The binder covers a largely helical surface of its target, an AraC family transcriptional regulator from Escherichia coli, where nonpolar side chains lie among arginines and lysines. All structures and effects on binding described here come from computation, and none has been tested by experiment.

The target sequence, possibly a single domain of the protein: MLQRMTINAILKYIEDNIESVRVDINKLVRYSGYSRRYLQLLFKKHMGKTLGEYIQLRRVTRAAVLLRLTKLSINSVSERLLYDSQQTFTREFKKHTGYTPLQYRKMVYGFFSKNNRL

The starting binder, a 94-residue minibinder: GDDDDEEIAAFLPKIFKKIFELFKEIKDINEEYVERLIELKKQFEEGEGSLEDLMIRLVELLFEIAFEQKGNPPIFKKIMKIADLLREALEKRQ

The predicted pose of the binder on its target:
């Protein structure tokens, strides 16, 4: 008779923990009321991604927000999001976004476009 | 101050409209993104949370979509322009 988390409750747990603590999949499994196998199947069904892929997406997305909205150094962004190194962060960020962290920070859009060659 | 909040409250309905219109241009947009946008709009209309957090969540949503649109430059550019409008509004609140 254990209550099971909704998919939205699982998503909220991940969001609440992405910056301050590395998301612990084992704890999520215990907390969700599902087996590890079923949790992965459920997540893949509803989100189209494995749990791990989703967590990496959320981490990279949060990094993109920090790069555009703050003046934190690239290293500080990497450390805040608990990457093992700035080099690991740069590789993962480019893999998911197509841009290095520096490129993403420096993009210019809106009215301050000097050469509109598109 | 309070004047900044009033200006942001007038600005955000226009931003929501721009994002909904953008969603119509994206083929087979993930329903999760639409659901997140609707929920953020509801939070705005009900006055839940801070306007700063709301704008940060909107930028976050836009960037997630932008990662999927990197092979579609016109859509990617529109996403980043809206995100830059939100960034400018956030900078004014410093």
């Amino acid at each position: 008779m254990l209550q099971r988390m909704t998919i939205n409750a699982i998503l909220k747990y991940i969001e609440d923990n992405i910056e301050s603590v590395r998301v612990d999949i084992n704890k999520l499994v215990r907390y969700s009321g599902y087996s590890r196998r079923y949790l992965q199947l459920l997540f893949k069904k509803h989100m189209g991604k494995t749990l791990g892929e989703y967590i990496q997406l959320r981490r990279v997305t949060r990094a993109a927000v920090l790069l555009r909205l703050t003046k934190l150094s690239i290293n500080s962004v990497s450390e805040r999001l608990l990457y093992d190194s700035q080099q690991t962060f740069t590789r993962e960020f480019k893999k998911h976004t197509g841009y290095t962290p520096l490129q993403y920070r420096k993009m210019v859009y809106g009215f301050f476009s000097k050469n509109n060659r598109l | 101050g309070d004047d900044d909040d009033e200006e942001i409250a007038a600005f955000l309905p226009k931003i929501f409209k721009k994002i909904f219109e953008l969603f119509k241009e994206i083929k087979d947009i993930n329903e999760e993104y639409v659901e997140r946008l609707i929920e953020l709009k509801k939070q705005f209309e009900e006055g839940e949370g801070s306007l700063e957090d709301l704008m940060i969540r909107l930028v976050e949503l836009l960037f997630e979509i932008a990662f999927e649109q990197k092979g579609n430059p016109p859509i990617f550019k529109k996403i980043m322009k809206i995100a830059d409008l939100l960034r400018e509004a956030l900078e004014k609140r410093q």

Each mutant is made from the best design so far, called the parent, and compared with it. Changes are always to the binder.

## Mutant 1

True or false: Phe63→Trp + Lys81→Ser is predicted to outperform the parent in binding the target. False, it falls far short, and no reliable bound arrangement emerges.

In the parent, Phe63 on helix 3 nestles against the target's Ala64, Val65, Arg68 and Tyr104, while Lys81 on helix 4 only grazes target Tyr109. Tryptophan may be too bulky for that site, though the two changes cannot be separated.

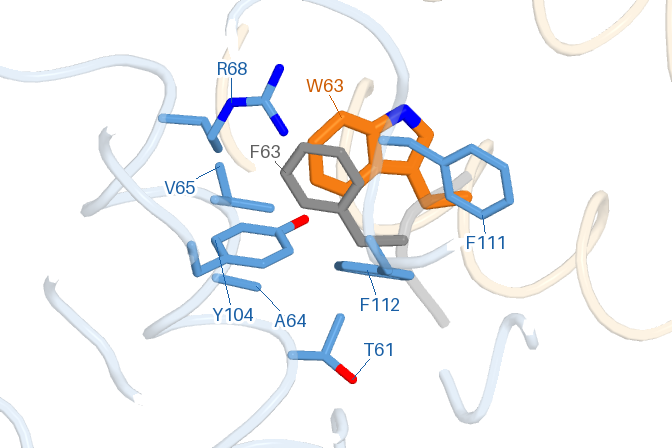
Phe63→Trp is shown near target Ala64, Val65, Arg68 and Tyr104, with the old side chain gray, the new one orange and target residues blue. Only one of the repeated predictions is pictured each time, with dashes for its possible hydrogen bonds; some don't hold up in repeat predictions, and the text doesn't count them.

## Mutant 2

How does predicted binding shift, if at all, with Glu32→Phe + Glu68→Gln? It shifts upward, and this mutant becomes the parent.

Glu32 on helix 2 rests only on target Met47, whereas phenylalanine also reaches the target's Arg4, Ile7, Asn8, Leu11 and His46. A ring plausibly suits this partly greasy patch better than a charge. On helix 3, Gln68 meets target Lys49 and Leu57, where glutamate had no lasting partner. Binder Asn30 and Glu64 also gain hydrogen bonds, to the target's His46 backbone and Tyr54 respectively. Either change may contribute.

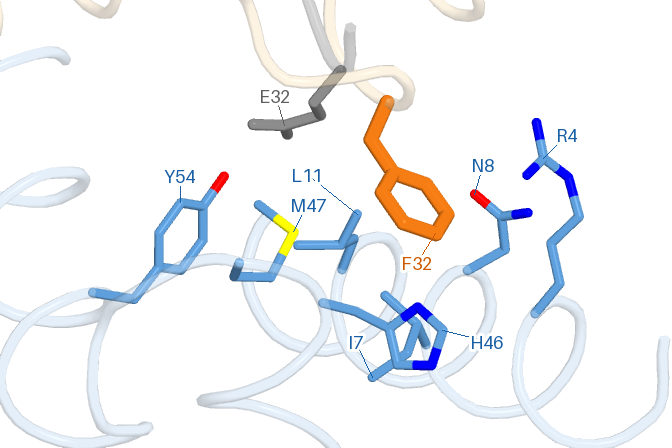
Glu32→Phe is shown with target Arg4, Ile7, Asn8, Leu11, His46 and Met47.

## Mutant 3

Could Asp84→Gly + Leu90→Phe boost affinity for the target? No, predicted binding drops sharply.

Asp84 on helix 4 forms a salt bridge with target Arg68 and hydrogen bonds to the backbone of target Tyr109 and Gly110. Glycine loses these and tends to destabilize helices. Phe90 keeps leucine's contact with target Leu69, so the missing acid is the likelier cause.

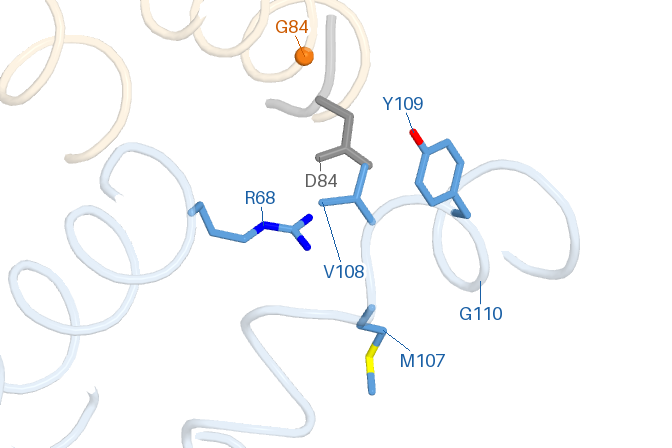
Asp84→Gly is shown with target Arg68, Tyr109 and Gly110.

## Mutant 4

True or false: Phe32→Tyr + Phe67→Asp should bind better than the parent. False, it is predicted to bind far worse.

Phe67 on helix 3 lies against the target's Leu57, Thr61, Ala64, Thr97 and Tyr104. The binder now shifts, and aspartate pairs with target Lys49, keeping only Leu57 from that set. Tyr32 holds on to just target Asn8 and Leu11. A new salt bridge apparently cannot repay so much lost packing.

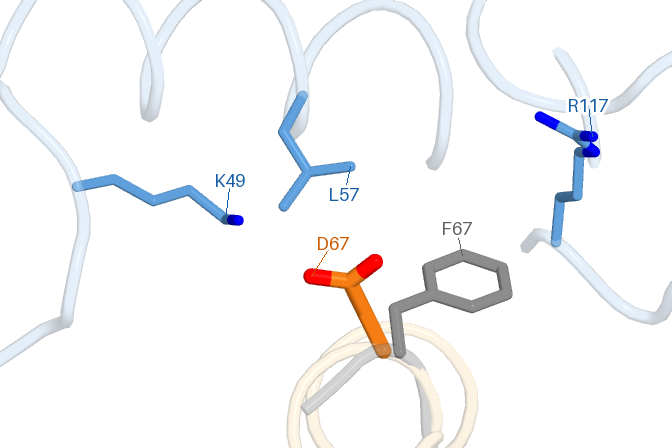
Phe67→Asp is shown near target Lys49 and Leu57, with the old binder laid onto the new pose.

## Mutant 5

Which way, if any, does modeled binding move with Phe11→Tyr + Leu90→Ala? It moves downward.

Phe11 on helix 1 touches target Leu118, and Leu90 on helix 4 touches target Leu69. Neither replacement keeps a stable contact. Alanine is probably too short, and tyrosine's hydroxyl may suit a leucine neighbor poorly.

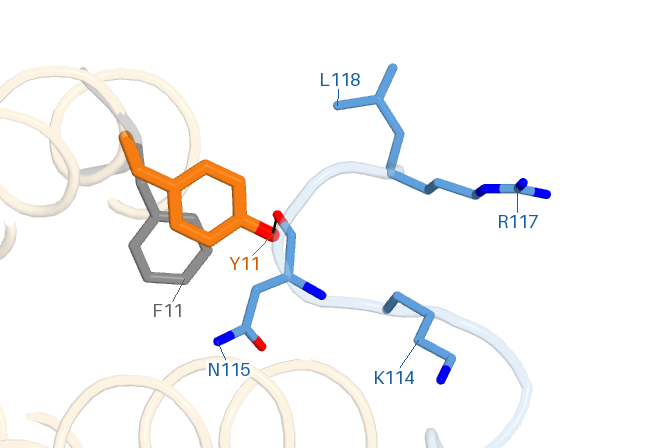
Phe11→Tyr is shown near target Arg117 and Leu118.

## Mutant 6

Could Lys81→Tyr + Asp84→Glu strengthen binding? Yes, it is predicted to, and both changes pass into the new parent.

On helix 4, Tyr81 settles against target Tyr109, which lysine only brushed, while binder Lys77 lets go of it. Glu84 keeps the salt bridge to target Arg68 but gives up aspartate's backbone hydrogen bonds. Aromatic packing and glutamate's greater liking for helices could each help.

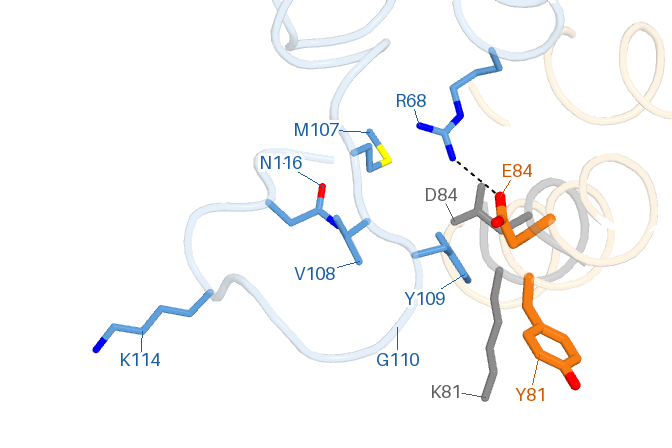
Lys81→Tyr + Asp84→Glu is shown with target Arg68, Tyr109 and Gly110.

## Mutant 7

True or false: Pro74→Glu + Glu91→Leu is expected to beat the parent. False, the two roughly tie, and the parent stays.

Neither helix 4 position has a lasting target contact in the parent. Glu74 finds none either, and Leu91 only skims target Leu69. Both seem too peripheral to matter much.

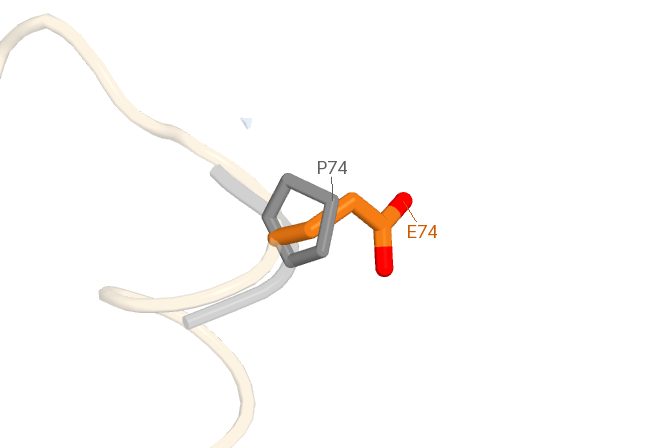
Pro74→Glu is shown with no target residue close enough to draw.

## Mutant 8

What happens to predicted binding with Phe67→Tyr + Lys70→Asn? It falls steeply.

Tyr67 loses phenylalanine's snug seat and merely brushes target His96 and Thr97. Lys70, in the loop after helix 3, lies along those same residues and hydrogen bonds to the backbone of target Lys95 and His96, all of which asparagine loses. The added hydroxyl may not fit the nonpolar site, and asparagine may lack the reach.

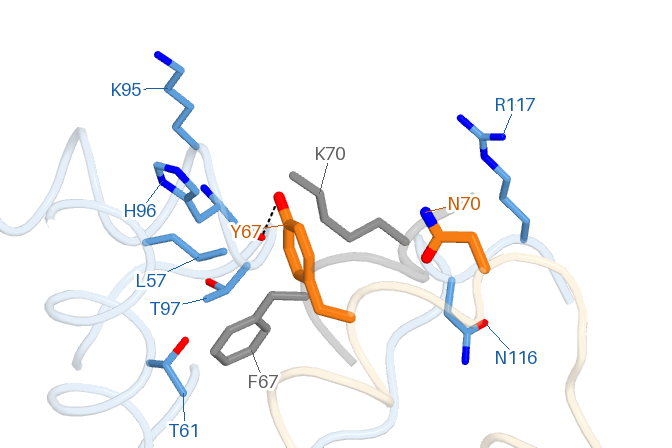
Phe67→Tyr + Lys70→Asn is shown with target Leu57, Thr61, Lys95, His96 and Thr97.

## Mutant 9

Could Glu64→His + Lys70→Arg raise affinity? No, the modeled affinity is much lower.

Glu64 on helix 3 hydrogen bonds to target Tyr54 and forms a salt bridge with target Arg58. Histidine loses Tyr54 and offers Arg58 a hydrogen bond in place of the charge pair. The binder shifts, and Arg70 leaves lysine's backbone partners to sit near target Lys49, a like charge. Either loss could unseat the binder.

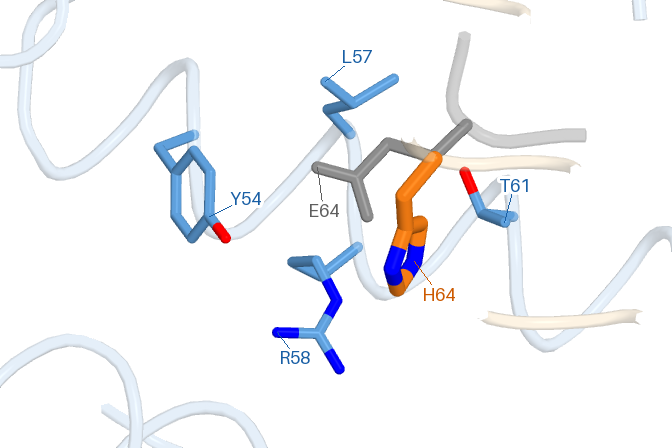
Glu64→His is shown with target Tyr54, Leu57, Arg58 and Thr61.

## Mutant 10

True or false: Met80→Phe + Leu90→Tyr is predicted to outdo the parent. False, they come out about even, so neither change is kept.

Phe80 on helix 4 retains methionine's contact with target Tyr104 and adds target Met107. Tyr90 rests on target Leu69 as leucine does. Both sites appear to accept a ring without rewarding it.

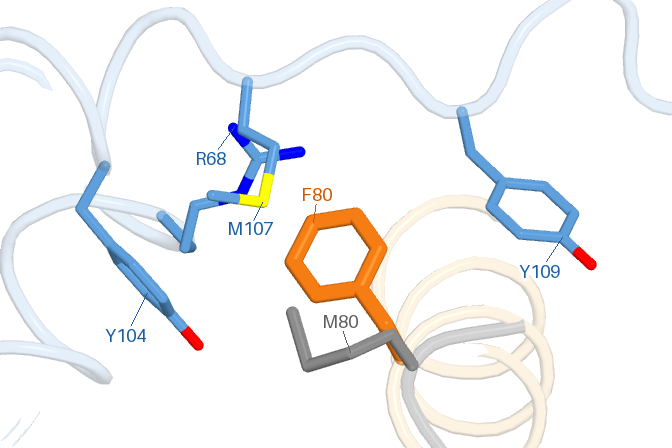
Met80→Phe is shown with target Tyr104 and Met107.

## Mutant 11

How does computed binding respond to Glu35→Asp + Glu84→Gln? It weakens.

Asp35 on helix 2 preserves the salt bridge to target Arg4. Neutral Gln84 reduces the salt bridge with target Arg68 to a hydrogen bond, and binder Gln68 slips off target Lys49 and Leu57. Together with the glycine mutant, this suggests that position 84 needs a negative charge.

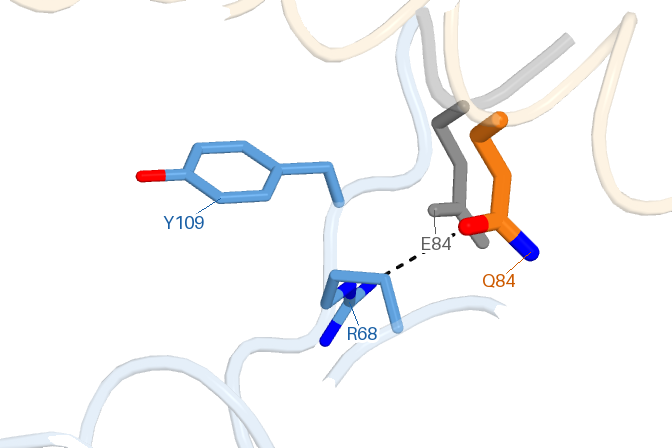
Glu84→Gln is shown with target Arg68 and Tyr109.

## Mutant 12

Could Phe63→Tyr + Met80→Tyr improve binding? No, predicted binding stays about level, and the parent is retained.

Tyr63 keeps the target's Ala64, Val65 and Arg68 but loses Tyr104. Tyr80 adds a hydrogen bond to that same tyrosine and reaches target Phe112. Binder Val59 meanwhile loses target Leu69, so gains and losses may cancel.

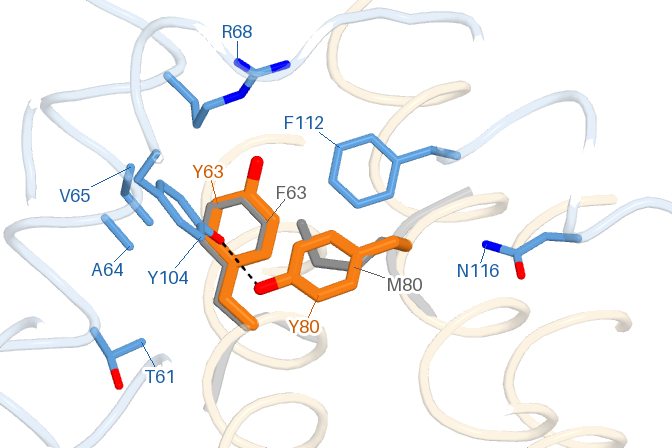
Phe63→Tyr + Met80→Tyr is shown with target Ala64, Val65, Arg68, Tyr104 and Phe112.

## Mutant 13

True or false: Glu60→Arg + Phe67→Asp should surpass the parent. False, its predicted binding is far poorer, with no dependable placement on the target.

Glu60 on helix 3 forms salt bridges with target Arg58 and Arg62, which would be expected to repel an arginine. Asp67 again replaces a well-packed ring with a charge. Either change could be enough.

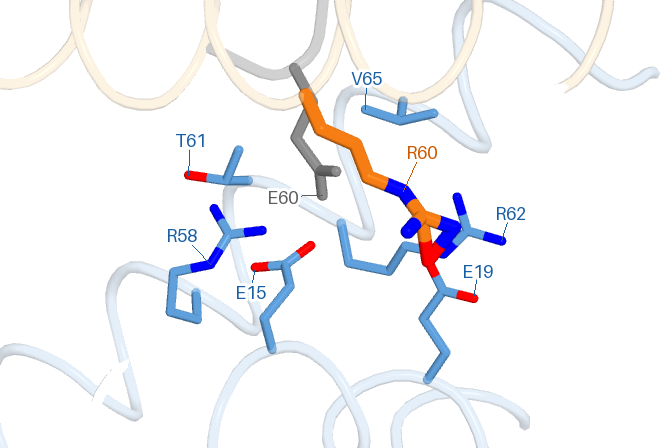
Glu60→Arg is shown with target Glu15, Arg58, Arg62 and Val65.

## Mutant 14

Where does Glu64→Gln + Phe76→Ile take predicted binding? It takes it a long way down.

Glutamine has glutamate's shape without its charge, and it loses both the salt bridge to target Arg58 and the hydrogen bond to target Tyr54. The binder shifts, pulling Phe32 off target Arg4 and Ile7. As with histidine, the missing charge is a suspect. Phe76 on helix 4 has no stable target contact and isoleucine only grazes target Asn116, though that change could disturb the binder's own fold.

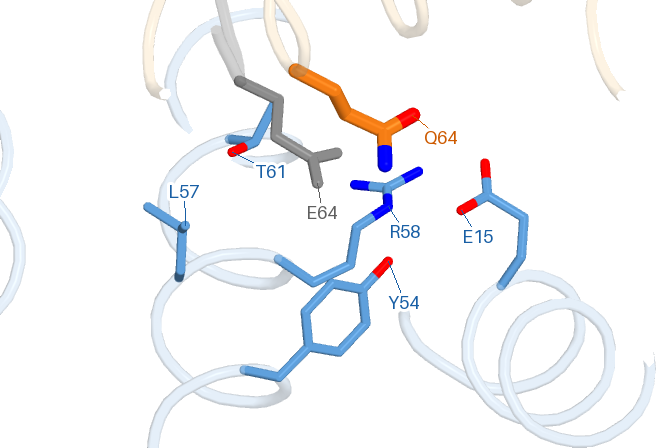
Glu64→Gln is shown with target Tyr54, Leu57 and Arg58.

## Mutant 15

Could Glu31→Gln + Met80→Tyr tighten binding? No, it is predicted to loosen it.

Gln31 on helix 2 gives up glutamate's salt bridge with target Arg4. Tyr80 again hydrogen bonds to target Tyr104, while binder Phe63 loses that residue and binder Lys70 loses some of its hold. Since Tyr80 also appears in a tie, the lost acid is the likelier cause.

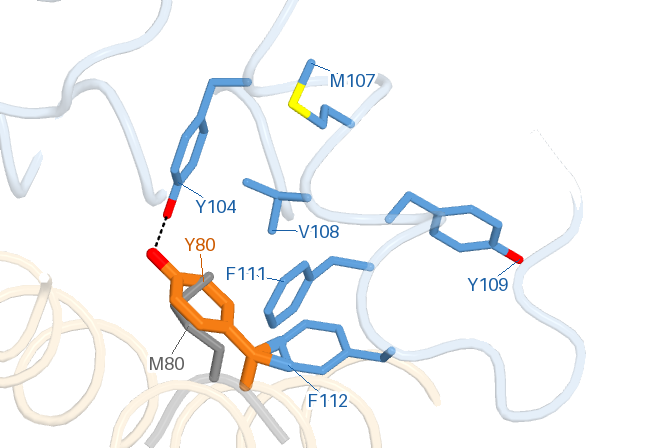
Met80→Tyr is shown with target Tyr104 and Phe112.

## Mutant 16

True or false: Glu60→Asp + Lys70→Gln is expected to bind more strongly than the parent. False, it trails by a wide margin.

Asp60 still forms salt bridges with target Arg58 and Arg62 but no longer lies against Arg58 or Val65. Gln70 loses the backbone of target Lys95 and His96, and the binder shifts. The shorter acid, the missing lysine or both may be responsible.

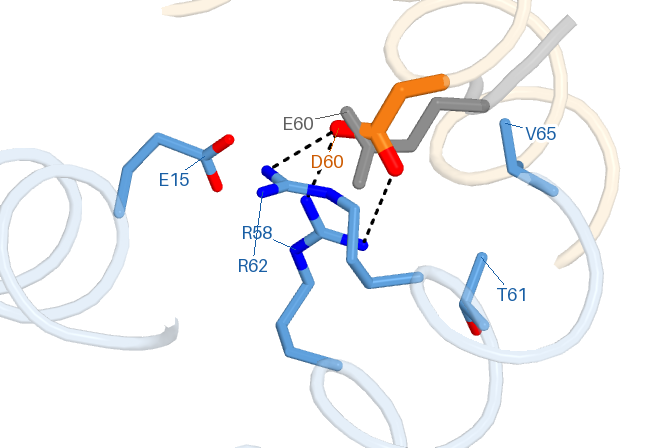
Glu60→Asp is shown with target Arg58, Arg62 and Val65.

## Mutant 17

Does modeled binding shift with Ile56→Val + Lys70→Arg, and in which direction? It declines.

Val56 on helix 3 still touches target Leu69. Arg70 stays against target His96 and Thr97 but makes neither of lysine's backbone hydrogen bonds. Positive charge alone seems insufficient here, although the smaller valine may also cost something.

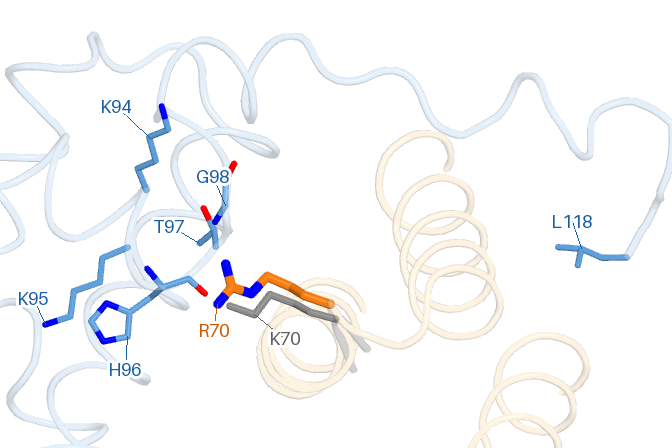
Lys70→Arg is shown with target Lys95, His96 and Thr97.

## Mutant 18

Could Tyr33→Leu + Phe63→Tyr enhance affinity? No, predicted affinity is about the same, and the parent stands.

Tyr33 on helix 2 only skims target Tyr54 and Leu57, so leucine has little to lose. Tyr63 keeps all of phenylalanine's partners this time, including target Tyr104. This second tie suggests that the site tolerates a hydroxyl.

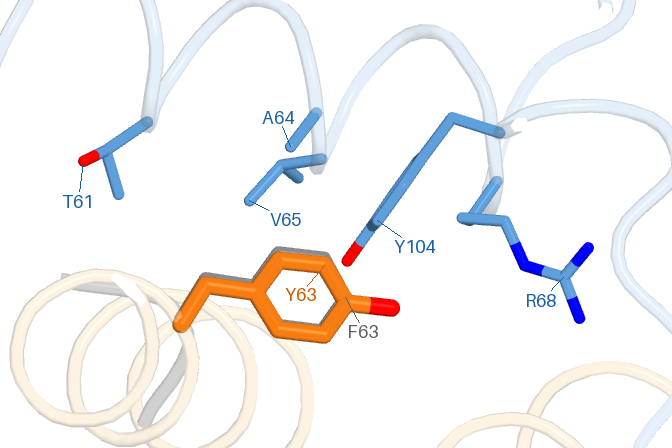
Phe63→Tyr is shown with target Ala64, Val65, Arg68 and Tyr104.

## Mutant 19

True or false: Asn30→Met + Phe63→Ala is predicted to outperform the parent. False, it does far worse.

Ala63 leaves the ring's site largely empty, just brushing target Thr61. Met30, in the loop before helix 2, keeps target Met47 but loses asparagine's hydrogen bond to the backbone of target His46. Helix 2 also lets go of target Arg4 and Ile7. Both changes remove a plausible anchor.

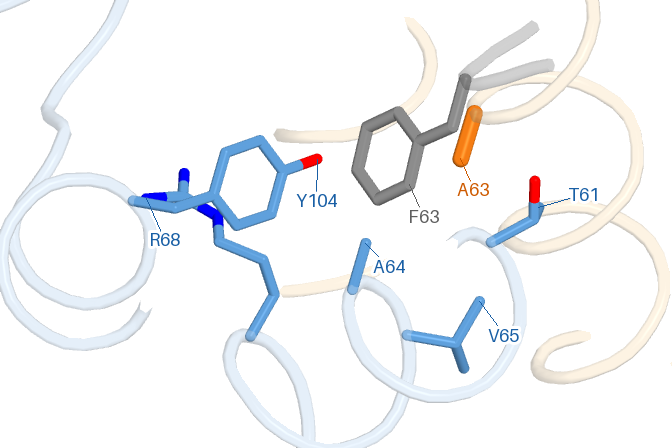
Phe63→Ala is shown with target Thr61, Ala64, Val65, Arg68 and Tyr104.

## What the target wants

The best design is mutant 6, which carries Glu32→Phe + Glu68→Gln + Lys81→Tyr + Asp84→Glu. It has a confidently modeled interface and is predicted to bind far better than the starting binder.

Its sequence: GDDDDEEIAAFLPKIFKKIFELFKEIKDINEFYVERLIELKKQFEEGEGSLEDLMIRLVELLFEIAFQQKGNPPIFKKIMYIAELLREALEKRQ

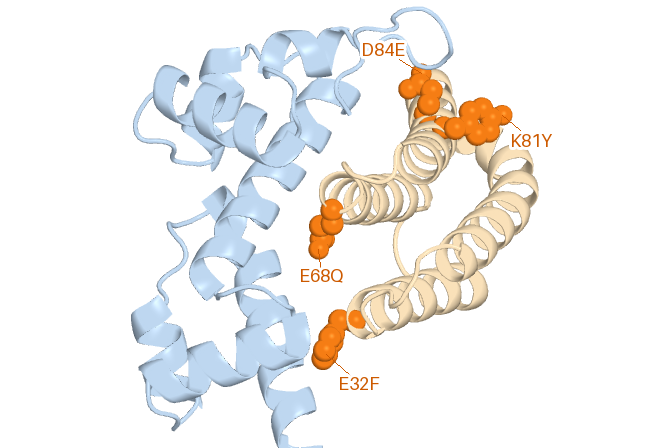
The final complex is shown with the target pale blue, the binder pale orange and side chains that differ from the start as orange spheres.

Because the changes come in pairs, preferences at single positions are inferences. The predictions favor an aromatic center on the binder's helix 3, with phenylalanine at 67 and phenylalanine or tyrosine at 63, covering the target around Ala64 and Tyr104. To either side, they favor Phe32 on the patch around target Leu11 and Met47, Gln68 by target Leu57 and Tyr81 against target Tyr109. Binder positions 80 and 90 accept various large side chains.

The predictions also favor acids facing the target's arginines: binder Glu31 at Arg4, Glu60 at Arg58 and Arg62, Glu64 at Arg58, and Glu84 at Arg68. Binder Lys70, and perhaps Asn30, secure the loops to the target's backbone.

They argue against neutralizing or reversing those acids, replacing Lys70, putting aspartate or tyrosine at 67, putting tryptophan or alanine at 63, and trimming 90 to alanine.